Mutating an antibody Fv against a PqqD family peptide chaperone

The starting design is an antibody Fv that sits across a helical surface and a neighbouring strand of its target, an HPr-rel-A system PqqD family peptide chaperone from an unclassified Halalkaliarchaeum (possibly one domain of it). All structures and binding effects here are computed from modelled interfaces, and none is measured.

Target: MTNLTPDSLVVANDSSLATTLDDEVVVYNEEEGSYQSLTGTGPEIWESIQEPTRVREIQRSVAETYDVEPERCEEDVLQFLRELGDTGLLETVDEYSK

Starting design: VH: QVQLVESGGGLIQPGGSLRLSCAVSGFTVSDYYMTWVRQAPGKGLEWVSVITSRGILAYADSVVGRFTISRDNSKNTLYLQMNSLRAEDTAVYYCASHGSPDYSSHHFAYWGQGTLVTVSS VL: DIQMTQSPSTLSASVGDRVTITCRASQSISNNLAWYQQKPGKAPKLLIYDATSLQSGVPSRFSGSGSGTEFTLTISSLQPDDFATYYCQQTRSAAGVTFGQGTKVDIK

Here is the predicted structure of the unmutated complex.
């Protein structure tokens, strides 16, 4: 999902079912037939995409929560979101809801 | 050049555990998505698990809760920890790397030679 | 998940024949399809990616076509080295990857 930018609007894939286990979010993607485990900053990022959210808002939230350098955080969050898209957990939203 | 070499296969009883290794050379293991694919004797190819560059882990339904994919960047090695092994886990296990650097397509450009796991009483 | 169905399951052909293998996806995957060749005792080898792109080092007698739900691998003039099993794979996602069941090509 290499076309994500800080201005992109993203949301969790509607075929995903999730449950939280302590420090981990386990997500089942019905379309892919796969289970995924999110740890570290992943659970917080997952929560932020349960409704359509701008990538830059996620970047800001993570940087504030974990008190990390903004530039490194921005790149890390963007790449993580791309990987969520690559594994079927994240979608981009057209502002006109194509 | 690029080389993937699996090891750690063998004969194990049902309920047992094995750890497979995939030694990677020619690229850094964390720079690419790395995948395990298995093939039962005389059968087709079955995806098992992937680890992404940022460490997202995904598993097929048939192995979730029993198998764990991981990597050790200092050894440039991919792993598959297999617990609670069953007869239906008997297969040749391949490690593979994704071939598209921009991840627009999730094909497997490089494969190891495979390591055989036999689960039998 | 996306089911991939190959046809035929086996075929026999003579050296020099044009061979066609079909792969169907249960839903549209655009051009996200790869073809692999596997010989007995060996790992699969990538032939075609993105439905039509020939991997480096693969002979030009191999070609891929199709998009959406139907895809074809063609060997324009079968050679003795082409005796193998061929698999298609949907490449749309990095997780929940699925392969066709395989097509065995016997030279005869």
């Amino acid at each position: 999902m290499t076309n994500l930018t800080p201005d992109s609007l993203v949301v969790a894939n509607d075929s995903s079912l999730a449950t939280t286990l302590d420090d981990e979010v386990v997500v089942y993607n019905e379309e892919e037939g796969s289970y995924q485990s999110l740890t570290g900053t992943g659970p917080e990022i997952w929560e932020s995409i349960q409704e359509p959210t701008r990538v830059r808002e996620i970047q800001r939230s993570v940087a504030e929560t974990y008190d990390v350098e903004p530039e490194r955080c921005e790149e890390d969050v963007l790449q993580f979101l791309r990987e969520l898209g690559d594994t079927g957990l994240l979608e981009t939203v057209d502002e006109y809801s194509k | 050049q690029v080389q993937l070499v699996e090891s750690g296969g063998g004969l194990i009883q049902p309920g047992g555990s094995l750890r497979l290794s995939c030694a990677v050379s020619g690229f850094t293991v964390s720079d690419y998505y790395m995948t395990w694919v298995r093939q039962a004797p005389g059968k087709g190819l079955e995806w098992v698990s992937v680890i992404t560059s940022r460490g997202i882990l995904a598993y097929a339904d048939s192995v979730v809760g029993r198998f764990t994919i991981s990597r050790d960047n200092s050894k440039n090695t991919l792993y598959l920890q297999m617990n609670s092994l069953r007869a239906e886990d008997t297969a040749v296990y391949y490690c593979a790397s994704h071939g598209s650097p921009d991840y627009s397509s999730h094909h497997f450009a490089y494969w190891g030679q495979g390591t055989l796991v036999t689960v039998s009483s | 998940d996306i089911q991939m169905t190959q046809s035929p399951s086996t075929l026999s052909a003579s050296v020099g024949d044009r061979v066609t293998i079909t792969c169907r996806a249960s839903q549209s995957i655009s051009n996200n399809l790869a073809w692999y060749q596997q010989k007995p005792g060996k790992a699969p080898k990538l032939l075609i990616y993105d439905a039509t792109s020939l991997q480096s080092g693969v002979p030009s007698r191999f070609s891929g076509s199709g998009s959406g739900t139907e895809f074809t691998l063609t060997i324009s003039s079968l050679q003795p080295d082409d005796f193998a099993t061929y698999y298609c794979q949907q490449t749309r996602s990095a997780a929940g990857v699925t392969f066709g069941q395989g097509t065995k090509v016997d030279i005869k």

H: and L: mark the binder's heavy and light chains, and residues without a prefix belong to the target. Numbering runs sequentially along each chain, following no antibody scheme.

CDR-H1 and CDR-H2 gather around E83 on the helical surface, while CDR-H1, CDR-H3 and CDR-L3 meet at D86. CDR-H2 also runs along the strand, making backbone hydrogen bonds with Y35 and S37, and the light chain reaches the acidic loop at E31 and E32. The starting design is the first running best.

1. Q: What does H:Y103S in CDR-H3 do? A: Predicted binding is essentially unchanged. The tyrosine only grazes M1 and D86, and the serine only grazes T2. The ring probably contributes little at this fringe of the interface. The starting design remains the running best.

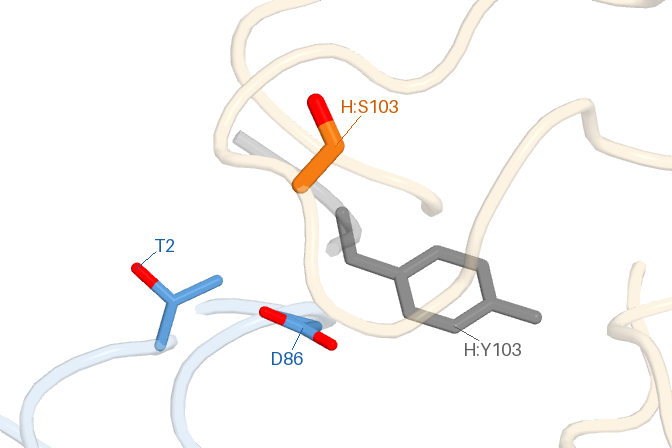
H:Y103S is shown near target T2 and D86, with the old side chain gray, the new one orange and the target's residues blue. In every panel, a dashed line is a polar contact in that particular model; only those that persist from model to model count as bonds in the text.

2. Q: What follows from L:G96A in CDR-L3? A: Predicted affinity stays about the same. Glycine brushes E32 and S34, whereas alanine rests against E32. Elsewhere, framework H:D61 loses its packing on Y35. A methyl group seems to fit without net benefit, and the mutation is not kept.

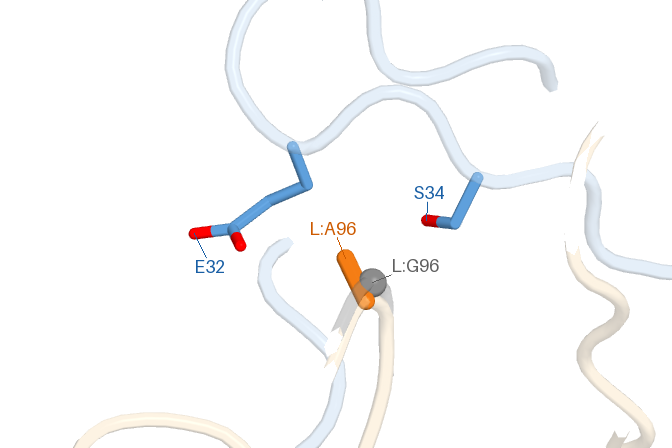
L:G96A is shown with target E32 and S34.

3. Q: How does H:T52E in CDR-H2 fare? A: It is expected to reduce affinity. Threonine packs against E83 and hydrogen-bonds to it. Glutamate packs against E83 and T87, but loses the hydrogen bond and brings a negative charge close to both E83 and D86. Repulsion in place of a hydrogen bond is the likely cost, and H:T52 stays.

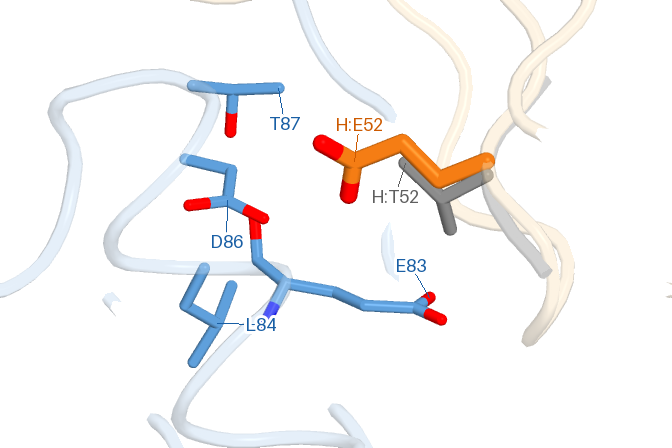
H:T52E is shown with target E83, L84, D86 and T87.

4. Q: What happens with H:Y59W/L:A95M, in CDR-H2 and CDR-L3? A: The pair is predicted to destabilize the complex. Tryptophan keeps the backbone hydrogen bond with Y35 and adds packing on Y35, Q36 and S37. Methionine extends beyond alanine's contact with T87 to N29, E32 and Q36, while H:D61 loses its packing on Y35. The added bulk may suit this largely polar surface poorly, but neither mutation can be blamed individually. Both are dropped.

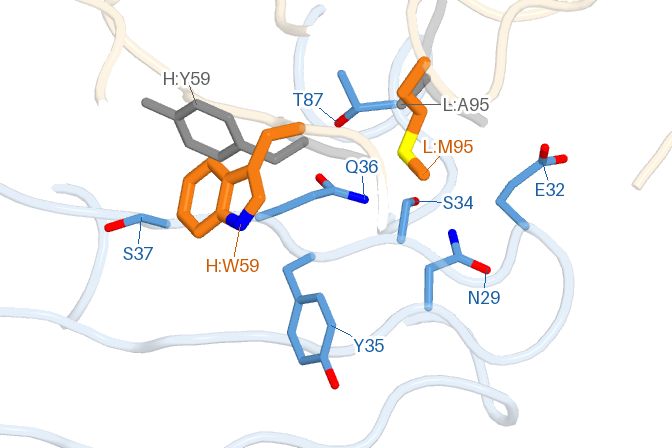
H:Y59W/L:A95M is shown with target N29, E32, S34, Y35, Q36, S37 and T87.

5. Q: What is the effect of L:A95S in CDR-L3? A: Predicted binding hardly moves. Serine preserves alanine's packing on T87 and adds hydrogen bonds to E32 and the T87 backbone. These may only repay the cost of taking the hydroxyl out of water. The running best keeps alanine.

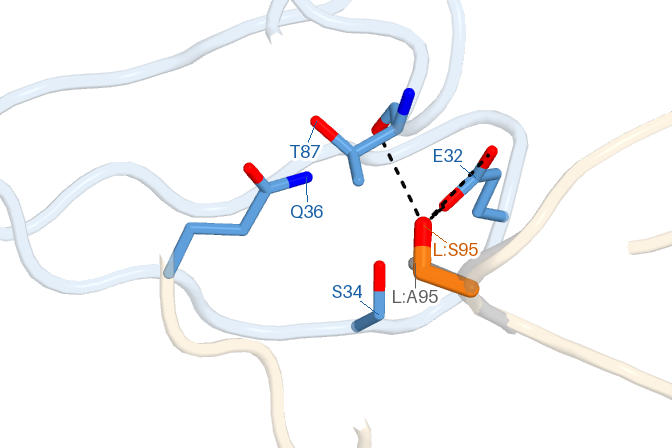
L:A95S is shown with target E32, S34, Q36 and T87.

6. Q: How does L:A94W, also in CDR-L3, compare? A: Predicted affinity decreases sharply. Alanine's backbone hydrogen-bonds to that of D86, holding the loop close to the target. The tryptophan design has no reliable modelled placement, so its contacts are unknown. Such a close approach probably leaves no room for an indole ring, and alanine stays.

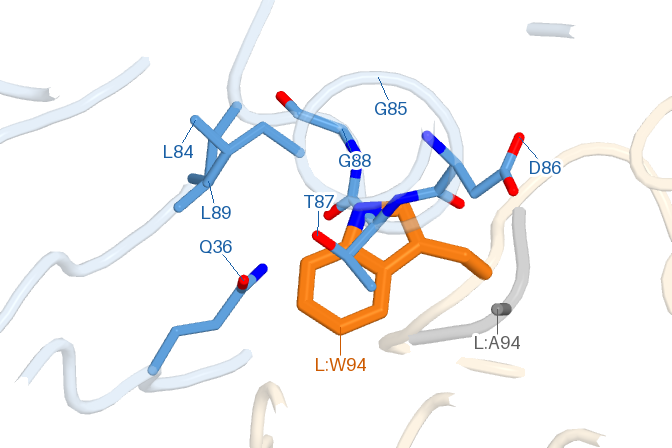
L:A94W is laid onto the earlier design's pose, with target Q36, L84, G85, D86, T87, G88 and L89.

7. Q: What does H:H106K in CDR-H3 do? A: Predicted binding is improved. Histidine packs against D86, and lysine keeps that contact while adding a salt bridge. Histidine is mostly uncharged at neutral pH, so a full positive charge on a flexible chain plausibly suits the aspartate better. This design becomes the running best.

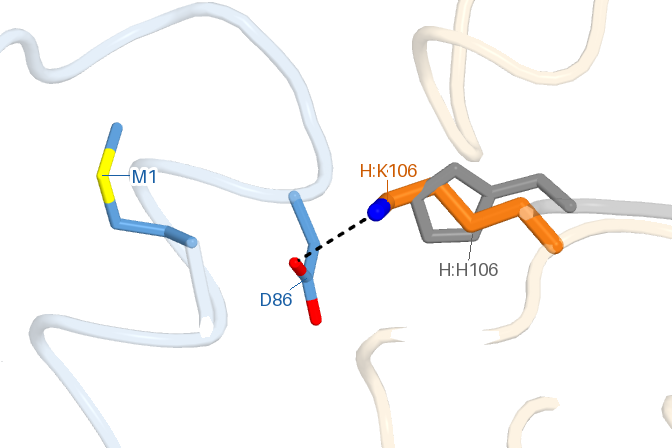
H:H106K is shown with target M1 and D86.

8. Q: What follows from H:I56Y in CDR-H2? A: The design is far inferior by the score. Isoleucine nestles among L38, F80, E83 and L84, a mostly hydrophobic patch where strand and helix meet. With tyrosine, the complex cannot be modelled with confidence. A longer, rigid ring with a polar tip probably fits badly where the compact branched chain sits, so H:I56 is retained.

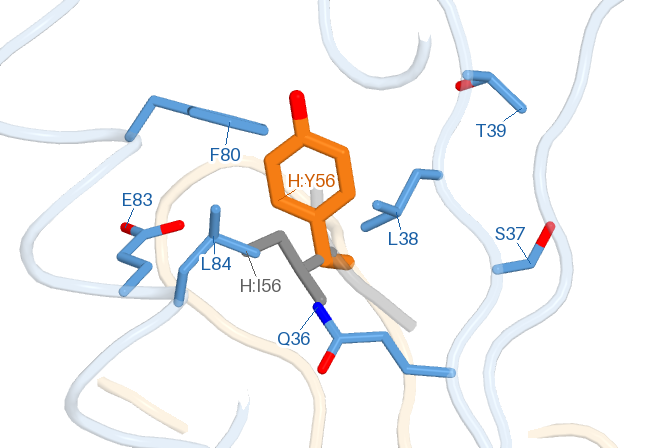
H:I56Y is shown with target Q36, S37, L38, T39, F80, E83 and L84.

9. Q: How does H:Y33F in CDR-H1 fare? A: It is expected to reduce affinity greatly. Tyrosine lies against E83 and D86 and hydrogen-bonds to D86, whereas the phenylalanine design yields no trustworthy pose. Only the hydroxyl is removed, which suggests that its bond is important and that a bare ring suits these acidic neighbours poorly. Tyrosine stays.

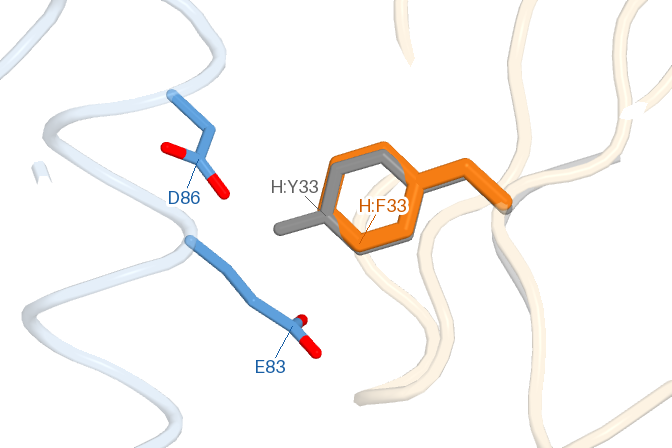
H:Y33F is laid onto the earlier design's pose, with target E83 and D86.

10. Q: What happens with H:A58E/H:Y59N in CDR-H2? A: Predicted binding is greatly reduced. In the running best, H:A58 packs against Q36 and the backbone of H:Y59 bonds to that of Y35. The new design finds no dependable binding position. Glutamate may crowd the strand, or losing the ring may unsettle the loop, but these effects cannot be separated. Neither mutation is kept.

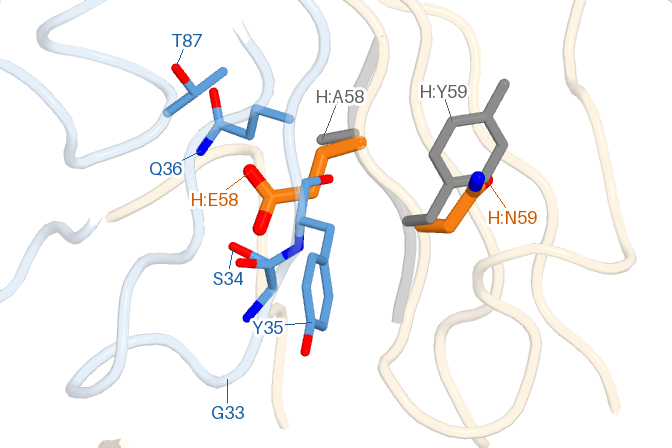
H:A58E/H:Y59N is laid onto the earlier design's pose, with target G33, S34, Y35, Q36 and T87.

11. Q: What is the effect of H:S53R in CDR-H2? A: Predicted affinity is about level with the running best. Serine makes only a glancing contact with E83 in that model. Arginine forms a backbone hydrogen bond to E83, as serine does in the starting design, but no salt bridge. Its charge apparently goes unused, and serine stays.

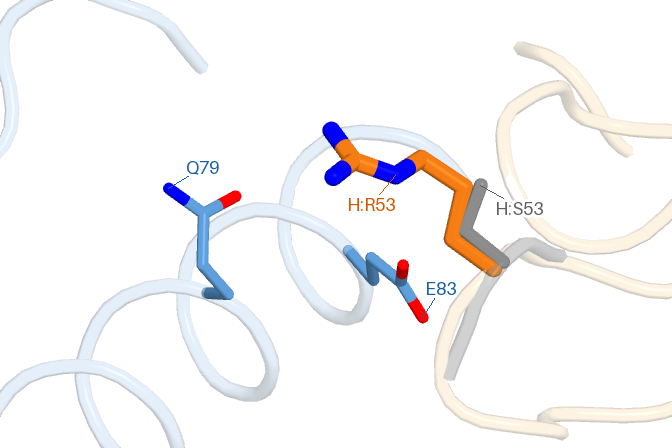
H:S53R is shown with target Q79 and E83.

12. Q: How does H:R54Y, also in CDR-H2, compare? A: It is predicted to stabilize the complex. Arginine forms a salt bridge with D76 and packs against Q79, F80 and E83. Tyrosine hydrogen-bonds to D76 instead and lies against D76, Q79 and E83, keeping the backbone bond to E83. Covering this helical surface may matter more than pairing charges on it. The new running best carries H:R54Y and H:H106K.

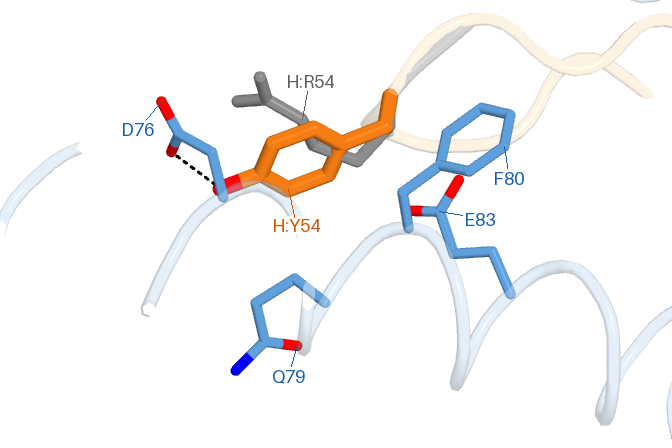
H:R54Y is shown with target D76, Q79, F80 and E83.

13. Q: What does H:Y54M/H:G55L in CDR-H2 do? A: Predicted affinity increases. Methionine gives up tyrosine's hydrogen bond to D76 but keeps its packing and the backbone bond to E83, and also reaches F80. Leucine, like glycine, only skims S37 and E83, and H:S53 loses a backbone bond to E83. A flexible nonpolar chain against F80 is a plausible benefit, though leucine could act through the loop's shape, and neither is tested alone. Both join H:H106K in the running best.

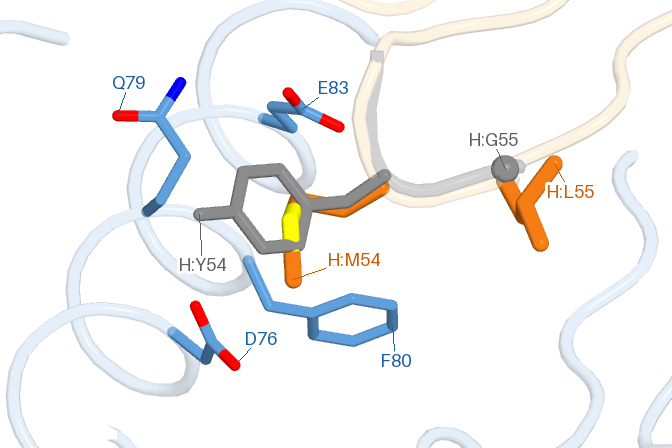
H:Y54M/H:G55L is shown with target D76, Q79, F80 and E83.

14. Q: What follows from H:Y103T in CDR-H3? A: Predicted binding is practically unchanged. Tyrosine brushes T2 and D86, and threonine makes no lasting contact with the target. As with serine earlier, the ring appears dispensable. The running best stands.

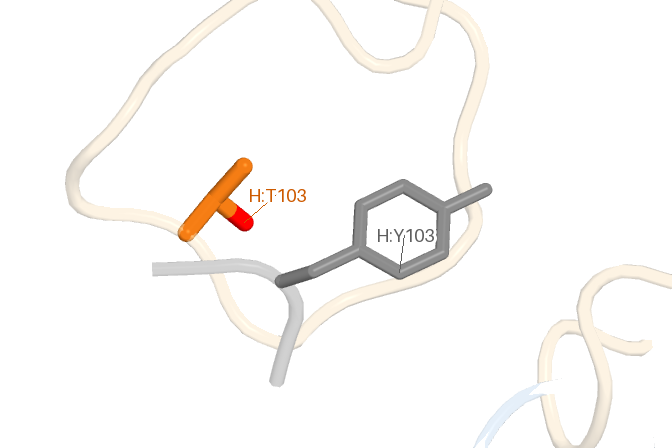
H:Y103T is shown with the old binder laid onto the new pose and no target residue close enough to draw.

15. Q: What happens with H:Y59F/L:G96K, in CDR-H2 and CDR-L3? A: The pair is predicted to destabilize the complex severely. Phenylalanine keeps the backbone bond with Y35. Lysine packs against E32, which glycine only brushes, but forms no salt bridge, and framework H:W47 loses its packing on S34. Lysine may crowd a spot that tolerates alanine, or the tyrosine hydroxyl may matter. The contacts do not settle which, and both mutations are dropped.

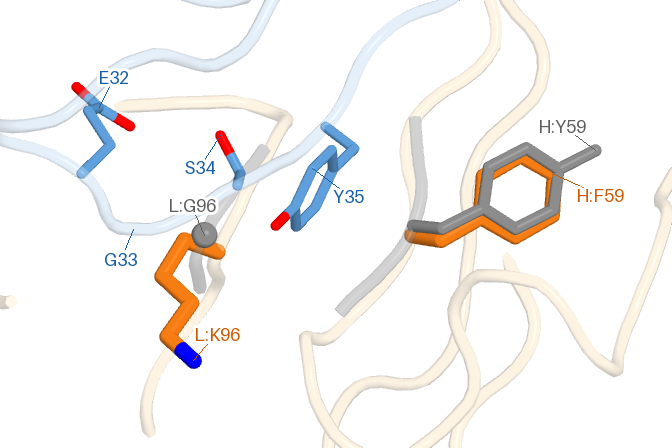
H:Y59F/L:G96K is shown with target E32, G33, S34 and Y35.

16. Q: How does L:A95H in CDR-L3 fare? A: Predicted affinity decreases steeply. Histidine keeps alanine's packing on T87, adds packing on E32 and hydrogen-bonds to the T87 backbone, while H:S53 regains its backbone bond to E83. These contacts do not explain the loss. Since serine is tolerated and the design with methionine is not, this position may simply need a small side chain. Alanine stays.

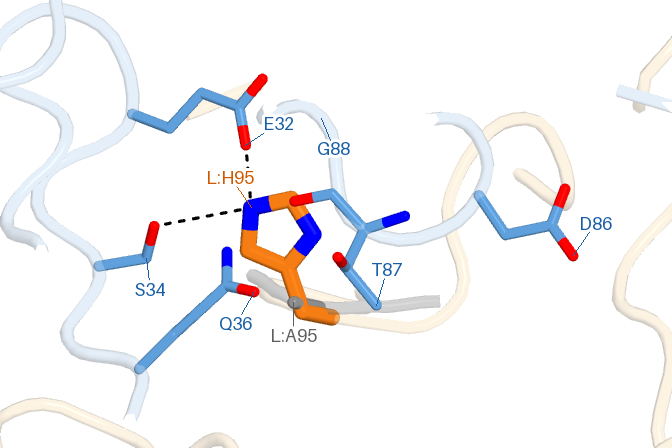
L:A95H is shown with target E32, S34, Q36, D86, T87 and G88.

The best design overall is design 13, which differs from the start by H:R54M/H:G55L/H:H106K. Its predicted binding is greatly improved over the starting design, and its interface is modelled with confidence.

Final design: VH: QVQLVESGGGLIQPGGSLRLSCAVSGFTVSDYYMTWVRQAPGKGLEWVSVITSMLILAYADSVVGRFTISRDNSKNTLYLQMNSLRAEDTAVYYCASHGSPDYSSKHFAYWGQGTLVTVSS VL: DIQMTQSPSTLSASVGDRVTITCRASQSISNNLAWYQQKPGKAPKLLIYDATSLQSGVPSRFSGSGSGTEFTLTISSLQPDDFATYYCQQTRSAAGVTFGQGTKVDIK

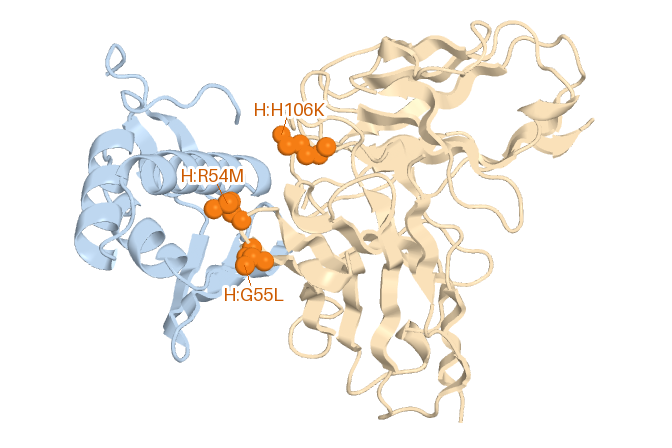
The whole final complex is shown with the target pale blue, the binder pale orange and the side chains that differ from the start as orange spheres.

Against this target, the predictions favor polar partners for the acidic pair E83 and D86: a hydroxyl-bearing tyrosine at H:33, threonine at H:52 and a positively charged lysine at H:106. The patch formed by L38, F80 and L84 suits the compact hydrophobic isoleucine at H:56. Over D76, Q79 and F80, uncharged packing from H:54 is preferred to the original salt bridge, with methionine doing best in the company of leucine at H:55.

Backbone hydrogen bonds run from H:L57 and H:Y59 to the strand and from L:A94 to D86. Around them, the predictions favor keeping H:A58 and H:Y59, although these change only in paired mutations, and keeping L:94 to L:96 small. The substitutions tried at H:53 and H:103 make little difference.

The predictions argue against a negative charge beside E83 and D86, removal of the H:Y33 hydroxyl, and large rings at H:56, L:94 or L:95. Extra contacts or a positive charge near an acidic residue do not by themselves raise predicted affinity, since the side chain apparently must also fit its site.